The target is the acyl-coenzyme A thioesterase THEM4 from Clostridia.

Target sequence: MRQSNNRCFGCGDANPIGLHMQFQQDGDFLCSEVVVGSEYEGYQGVVHGGIVSTLLDEIMANHLYALGYTVMTAELQVRFIHPVPAGETIRLSSRIRTINRHNLYEAEAWATLPDGRVAARGQAKMLPLK

Starting nanobody, numbered sequentially rather than by an antibody scheme: QVQLQESGGGTVQPGGSLKLSCSAAPELYSRAKAMGWFRQAPGQEREFVAGINLTTGSTYYADSVKGRFTISRDNAMNAVYLQMNSVKAEDTAVYYCAAQLHFVGLDEEEFYDYWGQGTQVTVSS

The two are predicted to dock like this:
Amino acid sequence: MRQSNNRCFGCGDANPIGLHMQFQQDGDFLCSEVVVGSEYEGYQGVVHGGIVSTLLDEIMANHLYALGYTVMTAELQVRFIHPVPAGETIRLSSRIRTINRHNLYEAEAWATLPDGRVAARGQAKMLPLK
Amino acid sequence: QVQLQESGGGTVQPGGSLKLSCSAAPELYSRAKAMGWFRQAPGQEREFVAGINLTTGSTYYADSVKGRFTISRDNAMNAVYLQMNSVKAEDTAVYYCAAQLHFVGLDEEEFYDYWGQGTQVTVSS
């Protein structure tokens, strides 16, 4: 049933402190709605930027995994645009940009707040496991 | 042929009001997850004005228009509107309606799949 390690911090259902992301396909996008609780705050009421970065990385990696590619992140760039409030549902979306050009896979992702604005965006360069 | 068509543009005095309309083809409107308004002044990049999630009804506005403009919709008419109040000279632009088939977010033009031809709004005394 699992797409990855069931102890994965991002999507593992057996990880007691995990984010428990679940994914669905929507056209060219992979999407996930997630609530990040107060235990993952940076500043009071605000999700830690590292956790936002984990969400972005996780959805991009799982997008490639859903297409049959097992990859590791080689580079992750994150732009933080707005604070992500703890306890609110946020939408993660990912789109693949490049598959296997020079043994490189590229993806991008967005974290979107309930009002529809983008709070953070990520770009990743990923390498296949050889 | 035409999937989105704007109307209601024109000349308006500073401090005045204007209402823009965007009619969507029925099949596009039924599939769309969000619609939005963007604008482009001469020599500038197109910028976000307002957006609405057609599933949830949530709305979002650029800071430059918040409190002055209101986006709304009419599902029976397959339309969205932009009520522009307290207009300023900097609101002069071509206004474009746009629609998304797969929701990502409201405020980036790269998320929108369909675009109208645009309608001119000119704010002058």

None of these binders was made or assayed, so every structure and binding effect described here is a prediction.

## Mutant 1: His102 to Tyr

The binder's His102, in CDR3, hydrogen-bonds to target Asp26 and rests against Phe29. Replacing it with Tyr is predicted to weaken binding. Tyr packs against target Asp26, Gly27 and Phe29 but makes no hydrogen bond to Asp26, a loss that probably outweighs the added packing. The starting design remains the baseline, the best design so far.

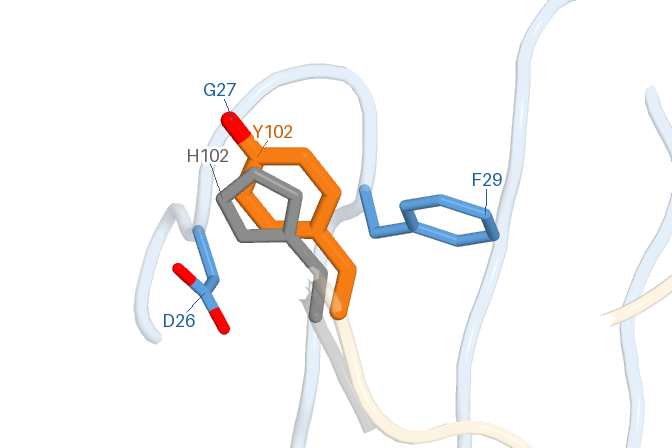
His102 to Tyr beside target Asp26, Gly27 and Phe29, with the old side chain gray, the new one orange and target residues blue. The close-ups each come from a single predicted structure, whose polar contacts are dashed; the text goes by what most predictions agree on, which may be fewer bonds.

## Mutant 2: Thr59 to Ile, Glu110 to Lys

The binder's Thr59, in CDR2, grazes target Asp115. Its Glu110, in CDR3, hydrogen-bonds to target Trp110 and forms a salt bridge with Arg121, but lies near the target's negative Glu108.

Together, Ile59 and Lys110 are expected to enhance affinity, and both enter the baseline. Ile59 stays peripheral, while Lys110 packs against target Trp110 and pairs with target Glu108. Turning repulsion into attraction is a plausible cause, though neither mutation is tried alone.

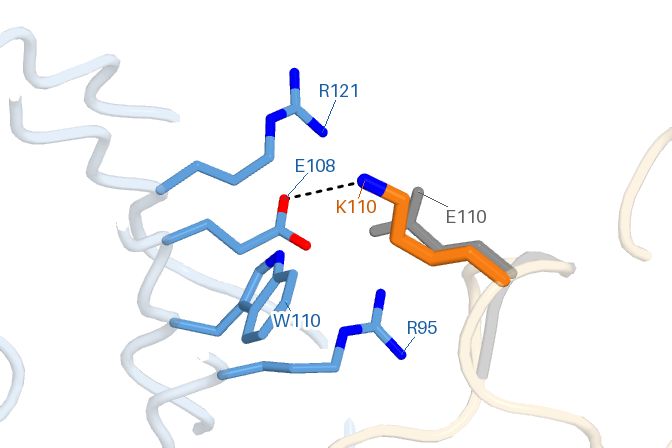
Glu110 to Lys with target Arg95, Glu108, Trp110 and Arg121.

## Mutant 3: Tyr60 to Ser, Phe103 to Tyr

The binder's Tyr60 leans on target Arg117, and its Phe103 meets target Arg91 through packing and a backbone hydrogen bond. This pair of mutations is expected to help and is carried forward. Ser60 only brushes target Asp115 and Arg117, and Tyr103 repeats the contacts of Phe, so the contacts do not explain the gain.

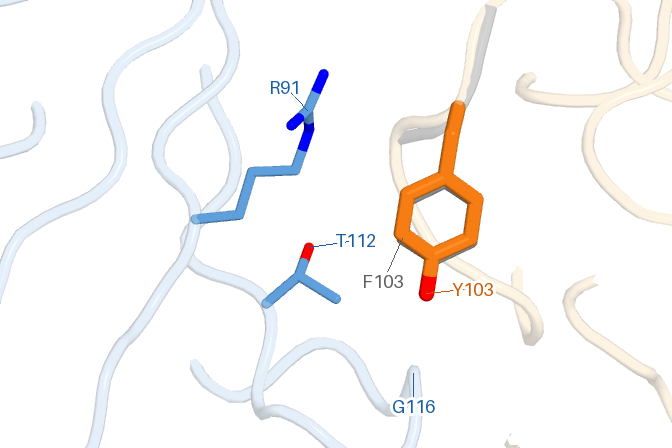
Phe103 to Tyr with target Arg91, Thr112 and Gly116.

## Mutant 4: Ser58 to Val, Tyr103 to Arg

Ser58, in the binder's CDR2, skims target Pro114, while Tyr103 lies against target Arg91. The double mutant is predicted to weaken binding greatly, so the baseline stands.

Val58 packs against target Asp115. Arg103 gains a salt bridge to target Glu33, but sets a positive charge beside Arg91 where an aromatic ring used to pack. That exchange may be costly, although Val58 could also contribute.

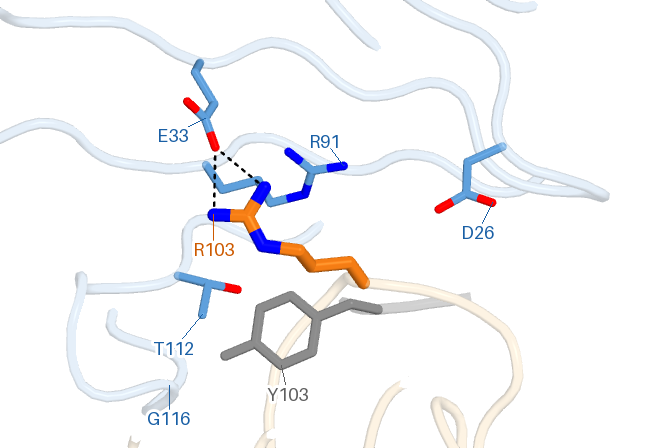
Tyr103 to Arg with target Asp26, Glu33 and Arg91.

## Mutant 5: Tyr103 to His, Asp107 to Ala

Here the binder changes Tyr103, its partner for target Arg91, and Asp107, which packs against target Arg117 and hydrogen-bonds to the backbone of Val118. The combination is expected to hurt severely and is dropped. No reliable bound structure emerges. Ala has no side-chain hydrogen-bond acceptor and His offers a smaller ring, so either could be responsible.

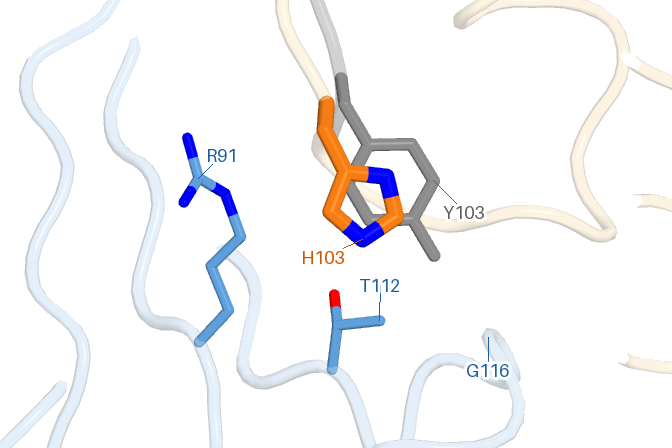
Tyr103 to His with target Arg91, Thr112 and Gly116.

## Mutant 6: Phe111 to Arg

The binder's Phe111, in CDR3, covers target Trp110 and Val118. Arg here is expected to reduce affinity, leaving the baseline unchanged.

Arg111 reaches target Phe29 and Trp110 and forms a salt bridge with target Glu108, but also approaches the positive Arg95. The binder's Tyr103 loses its backbone hydrogen bond to target Arg91. A long, charged side chain seems to suit this largely hydrophobic patch poorly.

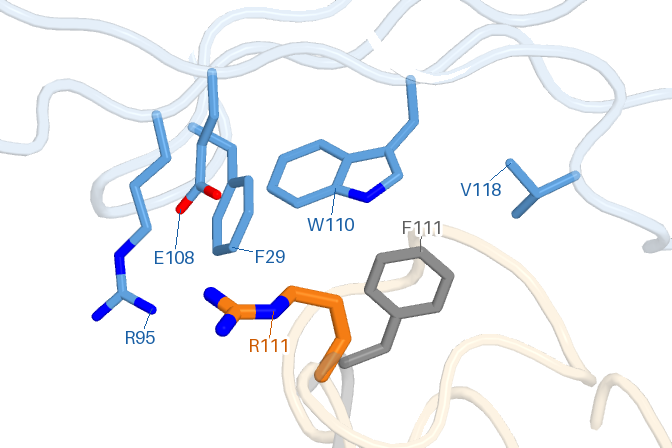
Phe111 to Arg with target Phe29, Arg95, Glu108, Trp110 and Val118.

## Mutant 7: Ser60 to Glu, Leu106 to Ser

The binder's Ser60 sits at the fringe, near target Asp115 and Arg117. Its Leu106, in CDR3, packs against target Gly116, and their backbones share a hydrogen bond.

A large drop in affinity is expected, and the mutant is set aside. Its binding mode is uncertain. Ser106 may give up useful hydrophobic packing, or Glu60 may be repelled by target Asp115.

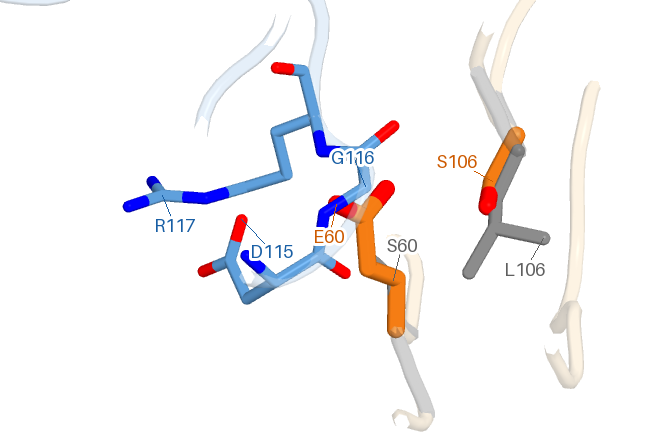
Leu106 to Ser and Ser60 to Glu, overlaid on the baseline pose, with target Asp115, Gly116 and Arg117.

## Mutant 8: Gly105 to Arg, Asp107 to Thr

Gly105, in the binder's CDR3, lightly contacts target Thr112 and Gly116, while Asp107 bonds to the backbone of target Val118. These mutations are predicted to weaken binding sharply, and neither is kept. The complex cannot be modelled with confidence. Arg may crowd the target, and Thr may not reproduce the Asp hydrogen bond.

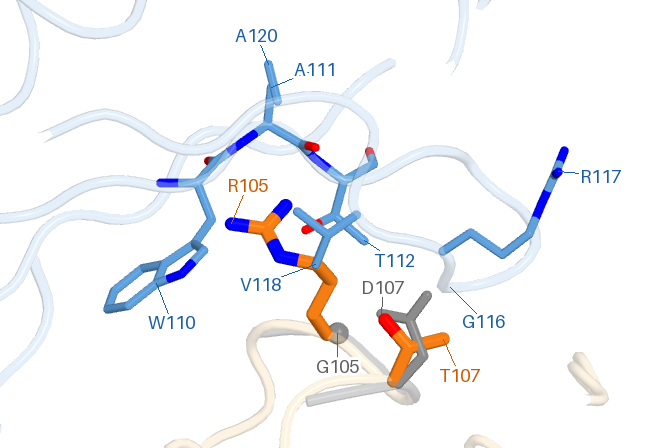
Gly105 to Arg and Asp107 to Thr, overlaid on the baseline pose, with target Thr112, Gly116, Arg117 and Val118.

## Mutant 9: Leu106 to Val, Glu108 to Trp

The binder's Leu106 rests on target Gly116. The binder's own Glu108, in CDR3, hydrogen-bonds to target Trp110, packs against Val118 and forms a salt bridge with Arg121.

The pair is expected to hurt badly, so the baseline holds. There is no trustworthy pose to inspect, but Trp cannot keep the salt bridge and adds considerable bulk. The shorter Val106 may share the blame.

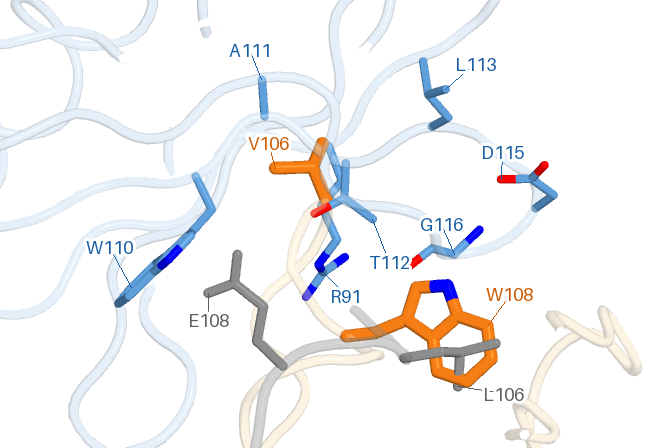
Leu106 to Val and Glu108 to Trp, overlaid on the baseline pose, with target Trp110, Thr112 and Gly116.

## Mutant 10: Ser60 to Glu, Gly105 to Gln

Both binder residues make only glancing contact, Ser60 with target Asp115 and Arg117, and Gly105 with target Thr112 and Gly116. Changing them is expected to reduce affinity steeply, and the mutant is discarded. The nanobody finds no dependable placement. Each position has now appeared in another unfavorable pair, so both remain suspects.

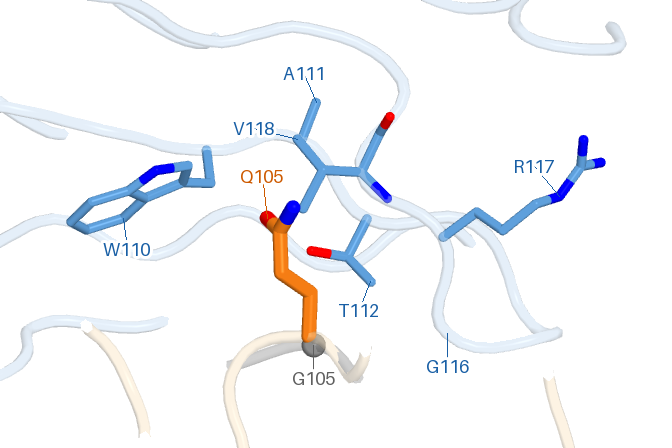
Gly105 to Gln, overlaid on the baseline pose, with target Trp110, Thr112, Gly116 and Val118.

## Mutant 11: Gly105 to Arg

This time the binder's Gly105, next to target Thr112 and Gly116, changes alone. Arg is predicted to weaken binding drastically and is not adopted.

Again no credible complex forms, so this mutation alone could account for the result of mutant 8. Glycine probably allows a close approach or a backbone shape that long side chains prevent. A residue with little contact can still be hard to replace.

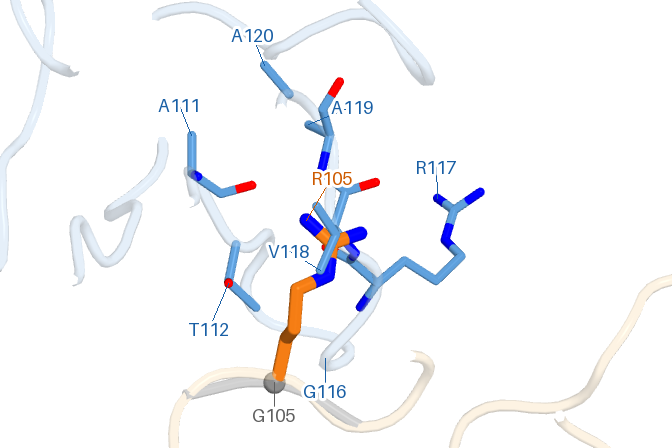
Gly105 to Arg, overlaid on the baseline pose, with target Thr112, Gly116, Arg117 and Val118.

## Mutant 12: Leu106 to Ile, Asp107 to Tyr

These binder neighbors hold the target's backbone, Leu106 at Gly116 and Asp107 at Val118. Mutating both is expected to hurt, and the baseline stays.

Ile106 preserves the contacts of Leu. Tyr107 packs against target Gly116 and Arg117 but loses the hydrogen bond to Val118, and the binder's Glu108 loses its salt bridge to target Arg121. Those losses likely outweigh a new hydrogen bond from binder Ser60 to the backbone of target Asp115.

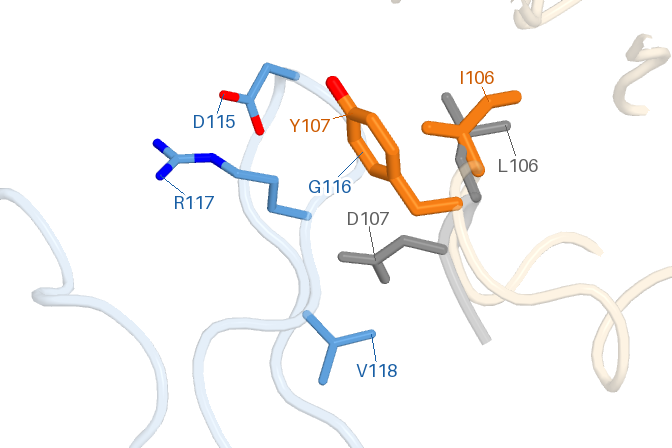
Asp107 to Tyr and Leu106 to Ile with target Asp115, Gly116, Arg117 and Val118.

## Mutant 13: Phe111 to Val

The binder's Phe111, lying against target Trp110 and Val118, becomes Val. This is predicted to strengthen binding, and Val111 joins the baseline.

Val gives up target Val118 but packs against Phe29 and Trp110, and the binder's Glu108 now also packs against that tryptophan. Arg111 made those contacts too, so the advantage probably comes from making them with a compact, uncharged side chain.

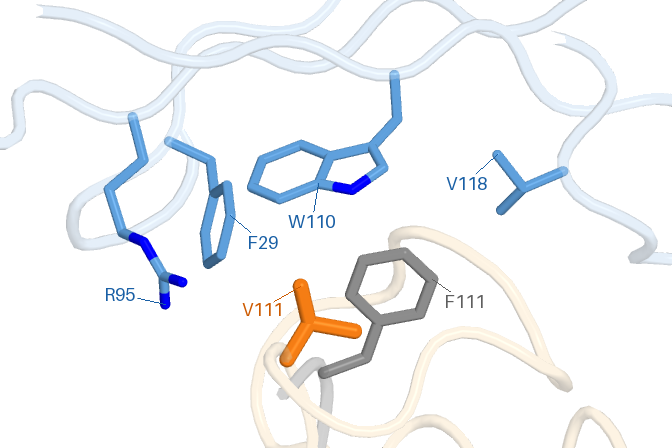
Phe111 to Val with target Phe29, Arg95, Trp110 and Val118.

## Mutant 14: Asp107 to Tyr, Val111 to Leu

The binder's Asp107 bonds to the backbone of target Val118, and its Val111 sits against target Phe29 and Trp110. Affinity is expected to fall substantially with these mutations, so neither is retained.

Tyr107 again lacks the hydrogen bond, while Leu111 loses target Phe29 and only grazes Trp110 and Val118. Both may contribute, and the poor packing of Leu suggests that shape matters as well as hydrophobicity.

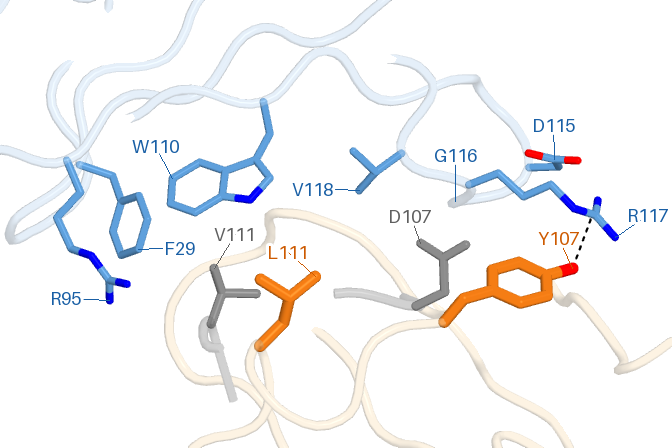
Asp107 to Tyr and Val111 to Leu with target Phe29, Trp110, Arg117 and Val118.

## Mutant 15: His102 to Tyr, Asp107 to Glu

Both original binder residues make hydrogen bonds, His102 to target Asp26 and Asp107 to the backbone of target Val118. Their replacement is expected to hurt greatly, and the baseline is kept.

No convincing pose results. Tyr102 was already unfavorable alone in the starting design. Glu107 keeps the charge, but its extra length may misplace the carboxylate.

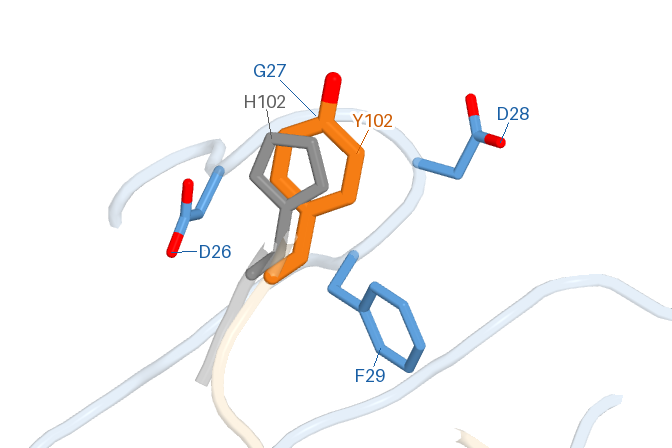
His102 to Tyr with target Asp26, Gly27, Asp28 and Phe29.

## Mutant 16: Val104 to Ile, Lys110 to Glu

The binder's Val104 packs against target Phe29, Ser93 and Trp110, with a backbone hydrogen bond to Thr112. Its Lys110 pairs with target Glu108 and touches Trp110, though it lies near the positive Arg97.

This mutant is predicted to weaken binding and is not taken forward. Ile104 keeps the contacts of Val. Glu110 regains the salt bridge to target Arg121 but again faces the target's Glu108. As in mutant 2, the result suggests a preference for Lys without isolating it.

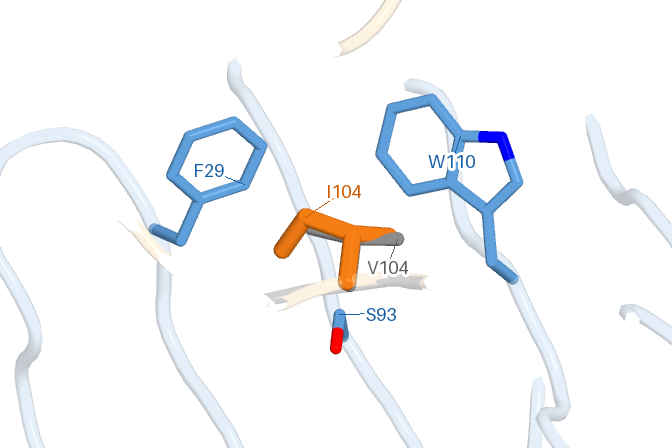
Val104 to Ile with target Phe29, Ser93 and Trp110.

## What the predictions favor

The best design is mutant 13, which carries Thr59 to Ile, Tyr60 to Ser, Phe103 to Tyr, Glu110 to Lys and Phe111 to Val. Its interface is modelled with confidence, and it is predicted to bind far better than the starting nanobody.

Final sequence: QVQLQESGGGTVQPGGSLKLSCSAAPELYSRAKAMGWFRQAPGQEREFVAGINLTTGSISYADSVKGRFTISRDNAMNAVYLQMNSVKAEDTAVYYCAAQLHYVGLDEEKVYDYWGQGTQVTVSS

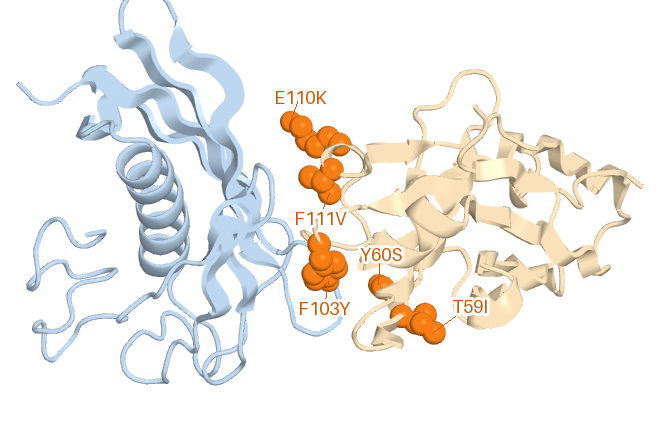
The whole final complex, with the target pale blue, the binder pale orange and side chains that differ from the start as orange spheres.

CDR3 carries the interface. The predictions favor compact hydrophobic residues, binder Val104 and Val111, against target Phe29 and Trp110. They also favor binder His102 for its hydrogen bond to target Asp26, and an aromatic ring at binder position 103 against target Arg91.

Along the target loop from Gly116 to Val118, the preferred binder residues are Gly105, a sizeable hydrophobic residue such as Leu106, and Asp107. Every mutant that replaces Asp107 fares worse, though always alongside a second mutation. Charges are best matched locally, with binder Glu108 facing target Arg121 and binder Lys110 facing target Glu108.

The predictions argue against long side chains at binder position 105, Tyr at 102, Arg at 111 and probably Arg at 103. A new salt bridge or extra packing is unlikely to pay if it costs one of the hydrogen bonds that anchor CDR3 to the target.